Interviewer: What chemical problem does this site on a MarR transcriptional regulator from Bacilli pose for a 70-residue minibinder?

Target sequence: MMHQNLELLYSVNQYTQTVMNQWSASFPHRISISALLVLGELKTKGPLKQVTLANFLKVTPGAMTNIATMIVKENYAQRIYDDKDRRITRLAITEQGLELLKEARATEAKINTNLLNVLSSKEKETFLSLFHKISEQ

Starting binder: ESFLQAFYFLSRRSLRALAAALLELIDERAADGDDARRKRREARRLYRDAQTDPEGRQRFLDFYREVRSQ

A model of the two together, with the target as the first chain:
Amino acid sequence: MMHQNLELLYSVNQYTQTVMNQWSASFPHRISISALLVLGELKTKGPLKQVTLANFLKVTPGAMTNIATMIVKENYAQRIYDDKDRRITRLAITEQGLELLKEARATEAKINTNLLNVLSSKEKETFLSLFHKISEQ
Amino acid sequence: ESFLQAFYFLSRRSLRALAAALLELIDERAADGDDARRKRREARRLYRDAQTDPEGRQRFLDFYREVRSQ
């Protein structure tokens, strides 16, 4: 039992490494997946505070500050200040950030096709079910 | 919820779980306390590198395999 769990855990990590390698080869921008998730959340929900985004990603405030600084510097997002209290700031996605997300979505679709086409439709359904069960606890 | 979102959280959880397993394995397989401390320090360094570097992540995975084979 213990050996089977360790073997499975190692295999999951090999799979995620393969995905990272394919992503790096296919996506020509030097931006982390976590930063892309921030941009996606901003697109979906509109402007958000950094603390909200840190909680969404389950990262430290320091890690979120690094992400925020980079996406603002590259003009994928911008800081918006509250009219009544300039200490309250939110990040908002820019048009350049929206364009980057379109490219990321296209790359995602390409990777999904490349990596999962060896599986039948039933195998994909089983894989996704197990994957969500493990991931959403 | 997108593929990238599911991938992001899976990769973080699975790597963290493997790192915890590696530390336990080091304690089981180390020749002595000094060997255990050296290997735990290396494991933590490689795990830290793995957070931001795909090549670093592969080195961490290779280190796990090395410890397990001992």

Designer: The mostly helical surface mixes greasy side chains with polar ones, so a partner must cover the former without stranding the latter from hydrogen bonds. All structures and outcomes here are computed, and none comes from an assay. Each mutant is built on, and compared with, the best design so far: the incumbent.

Interviewer: Take F9I/L10K. In the binder's first helix, F9 rests on target L57 and K58, and L10 on target V12, T16 and F131.

Designer: Predicted affinity is far lower, and no reliable pose emerges. Burying lysine's charge in a greasy patch is a plausible cause, though losing the ring may matter too.

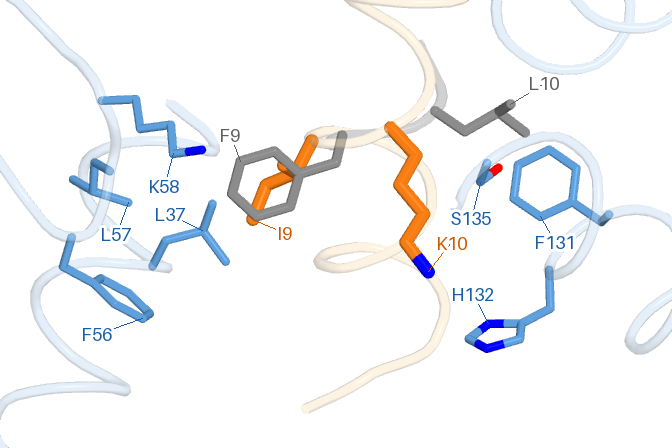
Binder F9I/L10K near target L57, K58 and F131, with old side chains gray, new ones orange and target residues blue. Each close-up shows one of several predicted models, with close polar atoms joined by dashes; a bond that most other predictions lack is treated as absent in the text.

Interviewer: What about R57F? This third-helix arginine hydrogen-bonds to target N13, T16 and Q17 and lies against target M20.

Designer: The modelled interface deteriorates. Phenylalanine touches the same residues but offers no hydrogen bonds, which this polar patch probably needs.

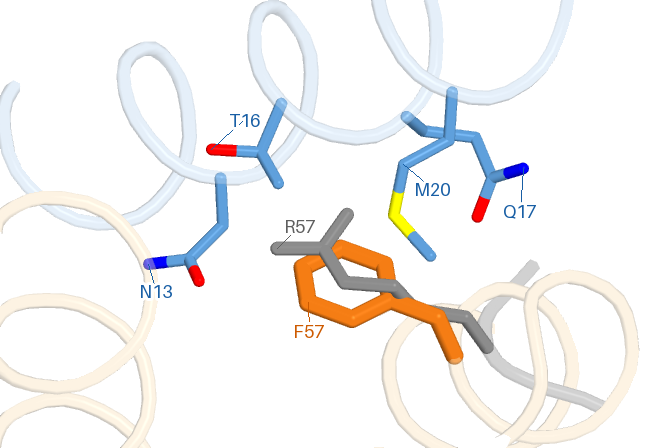
R57F beside target N13, T16, Q17 and M20.

Interviewer: In F7I/S14V, the original ring contacts target T16, V19, M20 and I33, while the serine hydrogen-bonds to target N13.

Designer: This mutant is expected to be a weaker binder. Isoleucine falls short of target I33, and valine touches target V12 and N13 without hydrogen bonding. Either loss could be responsible.

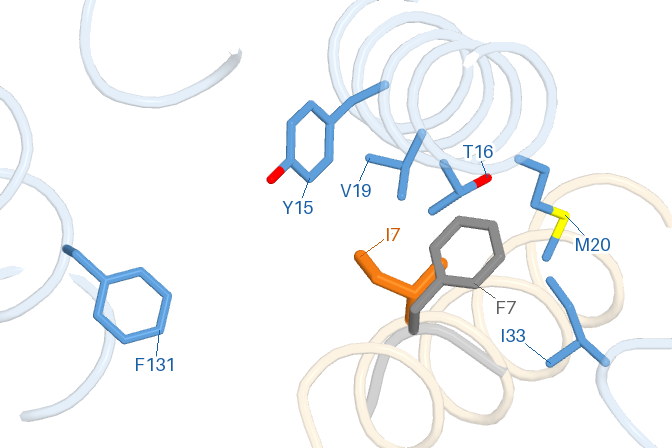
F7I among target T16, V19, M20 and I33.

Interviewer: How does P54N fare? The proline's backbone, in the third helix, hydrogen-bonds to target Q17.

Designer: It is predicted to be tolerated. Asparagine keeps that bond and adds bonds to target S24 and the M20 backbone. These may merely replace bonds to water, and the incumbent stays.

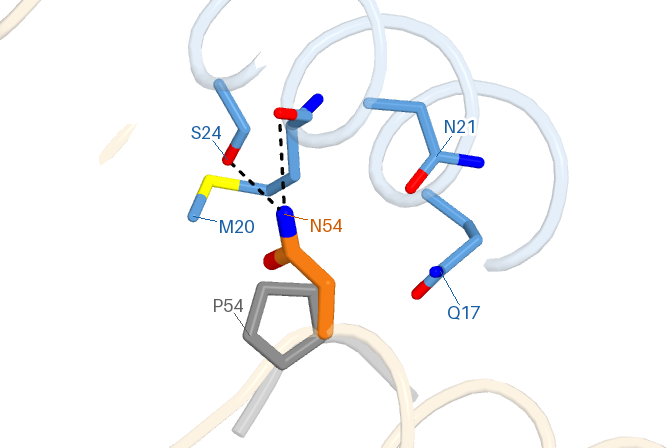
P54N near target Q17, M20 and S24.

Interviewer: S11R lengthens a first-helix residue that sits against target T16.

Designer: Predicted affinity is about the same. Arginine bonds to the target T16 backbone and reaches target M20, but binder S14 and R57 lose bonds to target N13, perhaps cancelling the gain.

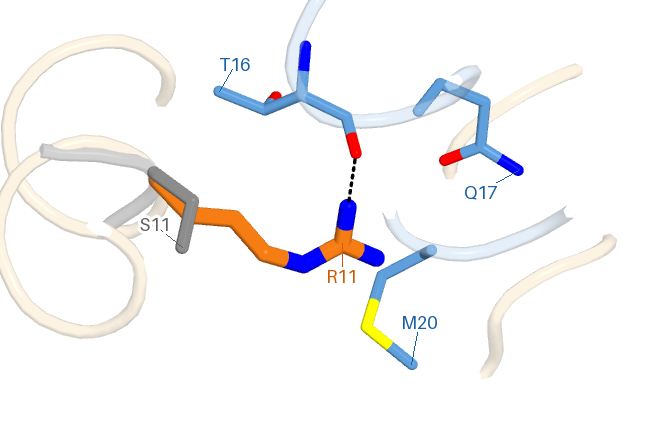
S11R beside target T16 and M20.

Interviewer: And L18M, where the first-helix leucine nestles against target L9, Y10 and N13?

Designer: The substitution is predicted to be damaging. Methionine keeps those partners, yet binder S14, L15 and R57 lose bonds to target N13. Leucine's branched shape may hold this region in register.

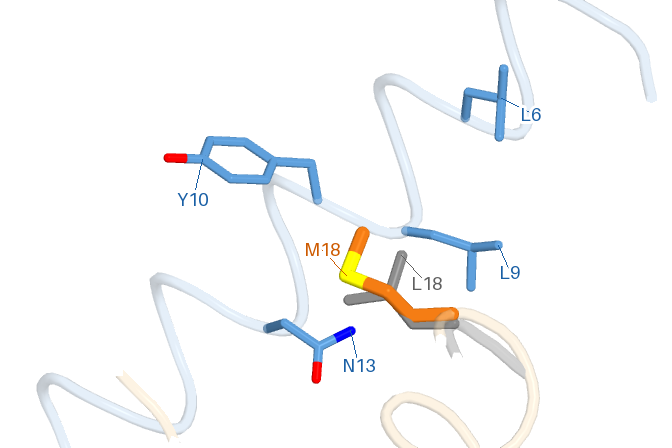
L18M against target L9, Y10 and N13.

Interviewer: F9N/S14G replaces the ring lying on target L57 and K58 and the serine bonded to target N13.

Designer: Predicted affinity is lower. Asparagine leaves its patch and only grazes target S135, while glycine retains just the backbone bond. Lost packing and glycine's poor helix propensity could both contribute.

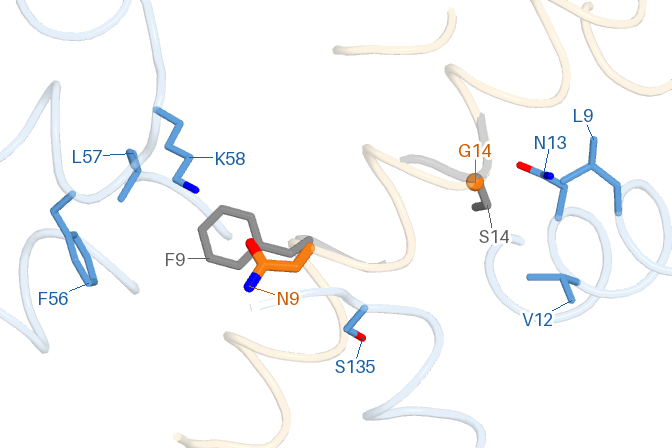
F9N/S14G near target N13, L57, K58 and S135.

Interviewer: R68D reverses a charge near the binder's C-terminus, where arginine brushes target H3, L6 and E7.

Designer: The modelled interface holds roughly level, so the incumbent remains. Aspartate makes no lasting contact, though binder R65 gains a salt bridge to target E7. The position seems peripheral.

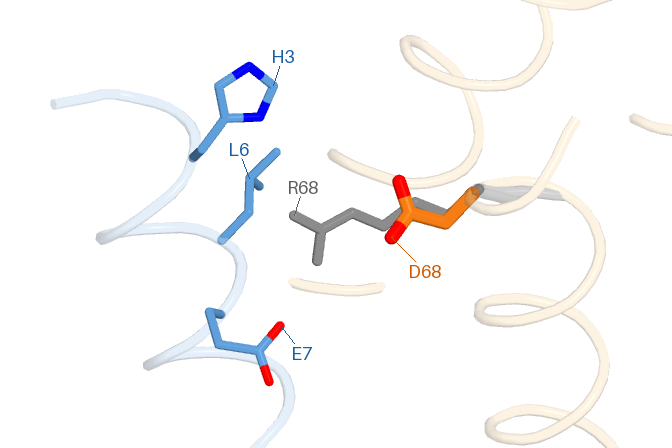
R68D near target H3, L6 and E7.

Interviewer: Consider A17W/R57Q. The first-helix alanine touches target L9, and the arginine bonds to target N13, T16 and Q17.

Designer: It is expected to be a weaker binder. Tryptophan finds no new partner. Glutamine bonds to target T16 and the N13 backbone but loses Q17 and M20. Its shorter reach may be the trouble, or tryptophan's bulk.

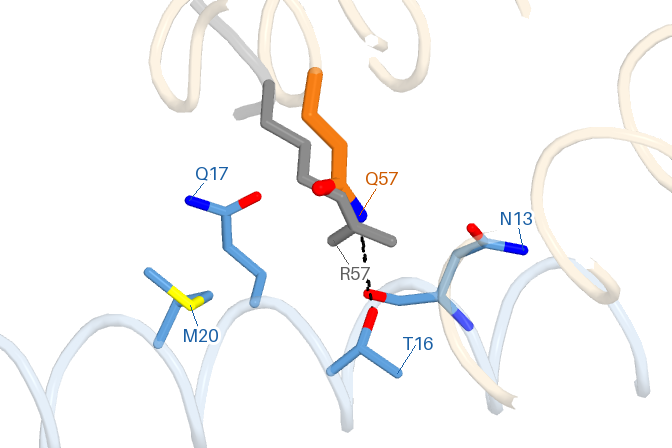
R57Q beside target N13, T16, Q17 and M20.

Interviewer: Q58G/L61S alters the third helix, where glutamine leans on target Q17 and leucine on target Y10, N13, Q14 and Q17.

Designer: The modelled interface deteriorates. Glycine loses touch, and serine makes only a hydrogen bond to target Q14. Together they probably leave too little surface to support this helix.

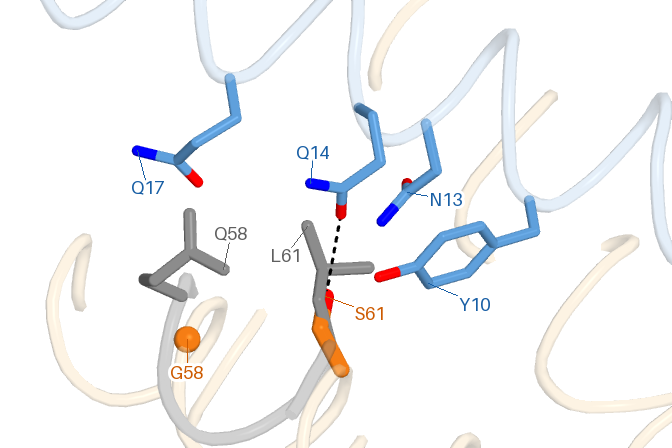
Q58G/L61S facing target Y10, N13, Q14 and Q17.

Interviewer: Further along that helix, R65W replaces an arginine lying against target Y10.

Designer: This is predicted to be tolerated, without displacing the incumbent. Tryptophan rests on the same ring, while binder L61 loses contact with it, suggesting an even trade.

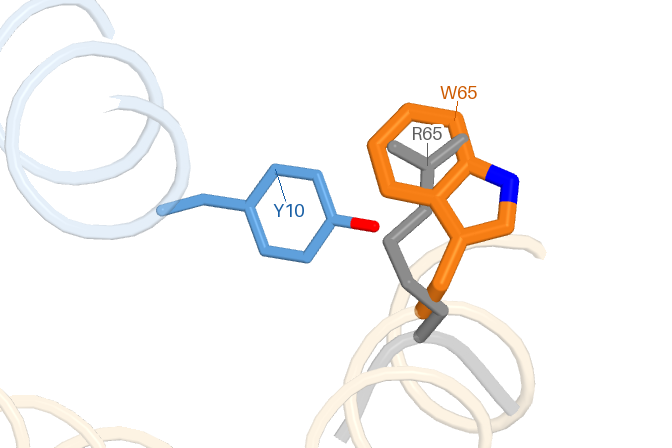
R65W beside target Y10.

Interviewer: What happens with F9P/L10K? The original pair covers target L57, K58, V12, T16 and F131.

Designer: Predicted affinity is much lower, with no dependable pose. Proline can disrupt a helix, and lysine again faces a greasy patch. L10K is shared with the earlier pair, which makes it suspect without isolating it.

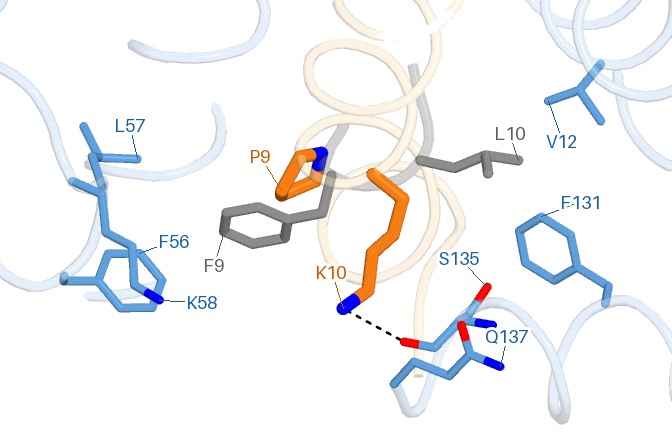
F9P/L10K near target V12, L57, K58 and F131.

Interviewer: In S11N/R12D, the serine touches target T16, and the arginine bonds to the backbone of target L57 and K58.

Designer: The pair is predicted to be severely damaging. Asparagine keeps target T16 and adds a hydrogen bond, but aspartate has no stable partner. I suspect R12D, since a carboxylate cannot donate to backbone carbonyls, though neither substitution is assessed alone.

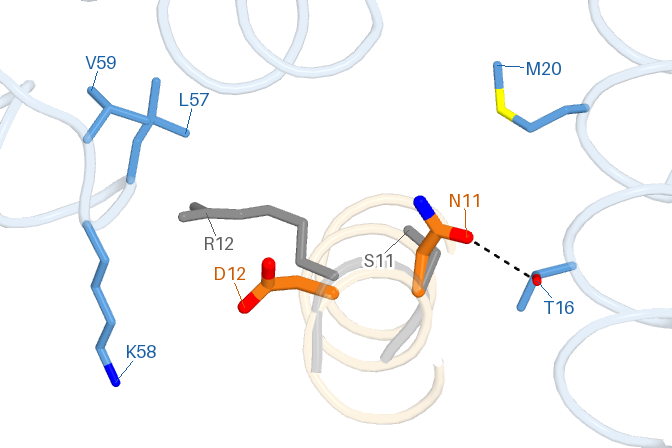
S11N/R12D near target T16, L57 and K58.

Interviewer: D32S/R68T changes a loop aspartate with no lasting target contact and the arginine skimming target H3, L6 and E7.

Designer: Predicted affinity is higher, and this mutant becomes the incumbent. Neither new residue steadily touches the target, so contacts do not explain the gain, and neither can be credited alone.

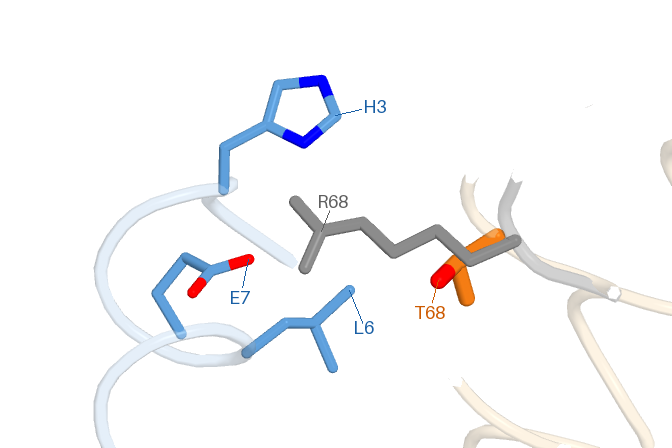
R68T near target H3, L6 and E7.

Interviewer: On that background comes L4A/R57V. The first-helix leucine fits against target W23, I33 and E108, and the arginine bonds to target N13, T16 and Q17.

Designer: It is expected to be a far weaker binder, and its placement is unresolved. Presumably, trimming a hydrophobic anchor while removing a polar one costs too much.

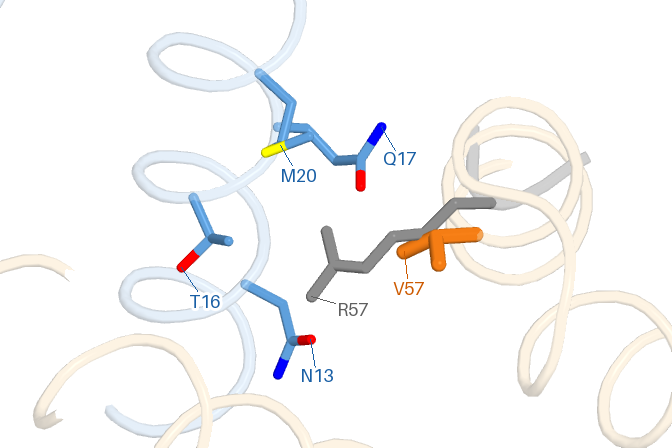
R57V beside target N13, T16, Q17 and M20.

Interviewer: How about Y8H/R29I, both in the first helix? Tyrosine contacts target I33, S34, L37 and L57, bonding to the last one's backbone, while arginine just grazes target H3.

Designer: The modelled interface deteriorates sharply. Histidine retains only target L37, and isoleucine makes no persistent contact. The smaller, more polar ring likely underfills the site, though R29I may contribute.

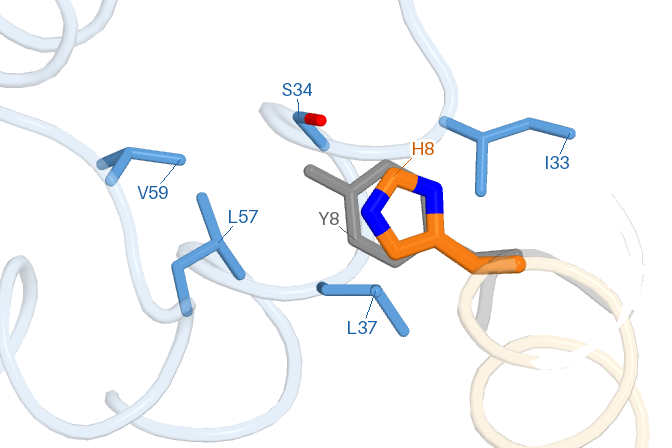
Y8H among target I33, S34, L37 and L57.

Interviewer: L4W/R65L replaces the leucine on target W23, I33 and E108 and the arginine on target Y10.

Designer: Predicted affinity is lower. Tryptophan adds target V19 and a bond to target E108, and the new leucine keeps target Y10. However, binder F3 loses its hold on target N112 and its bond to E108, so crowding is possible. The two effects cannot be separated.

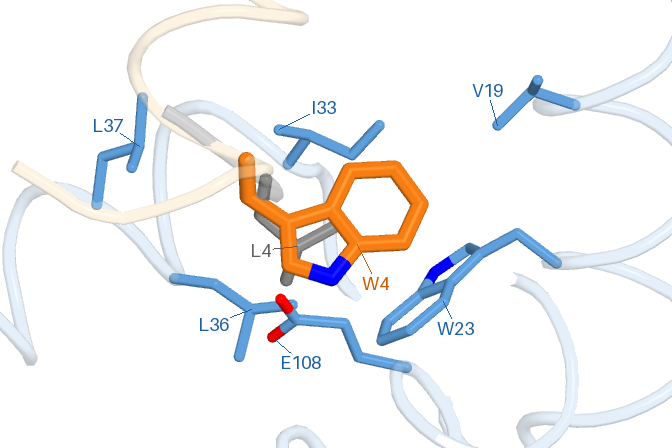
L4W among target V19, W23, I33 and E108.

Interviewer: And A6R? This first-helix alanine touches target F131 in the starting design but has no steady contact in the incumbent.

Designer: The substitution is predicted to be advantageous and is carried forward. Arginine lies against target F131, probably because its long chain and flat, charged tip suit an aromatic ring.

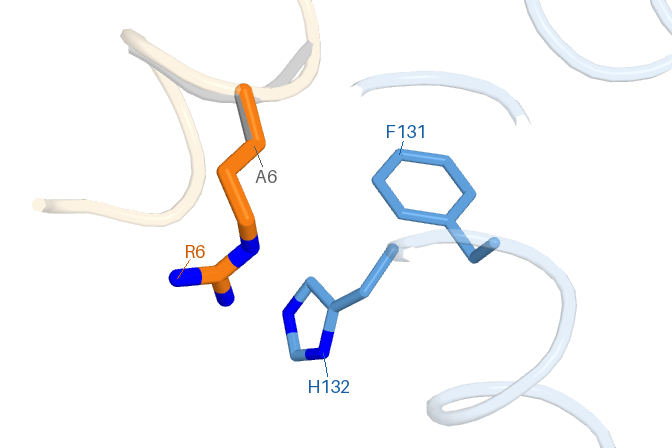
A6R beside target F131 and H132.

Interviewer: Which design comes out best overall?

Designer: The one carrying A6R/D32S/R68T. It is expected to be a much stronger binder than the start, and its interface is modelled with confidence.

Final binder: ESFLQRFYFLSRRSLRALAAALLELIDERAASGDDARRKRREARRLYRDAQTDPEGRQRFLDFYREVTSQ

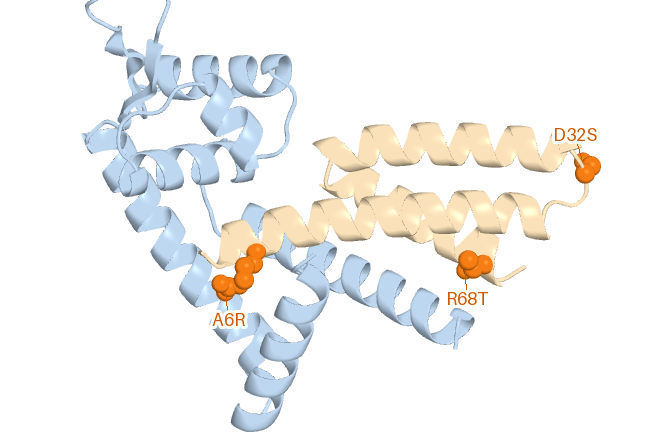
The final complex, with the target pale blue, the binder pale orange and side chains that differ from the start as orange spheres.

Interviewer: So what does this target want?

Designer: The predictions favor a first helix with fitted hydrophobic side chains: binder L4 against target W23 and I33, F7 on target V19 and M20, Y8 by target L37, F9 on target L57, L10 on target V12 and F131, and L18 on target L9 and Y10. Binder L61 adds packing from the third helix. Much of this evidence comes from paired substitutions, so individual contributions are uncertain.

They also favor polar anchors: binder R57 across target N13, T16 and Q17, S14 at target N13, and R12 at the backbone of target L57 and K58. Arginine at binder position 6 usefully reaches target F131, while positions 11, 54, 65 and 68 allow some variation.

The models argue against charge at binder position 10, acid at 12, shrinking the aromatic residues, and disturbing the hydrogen bonds around target N13. Extra contacts alone do not ensure higher predicted affinity.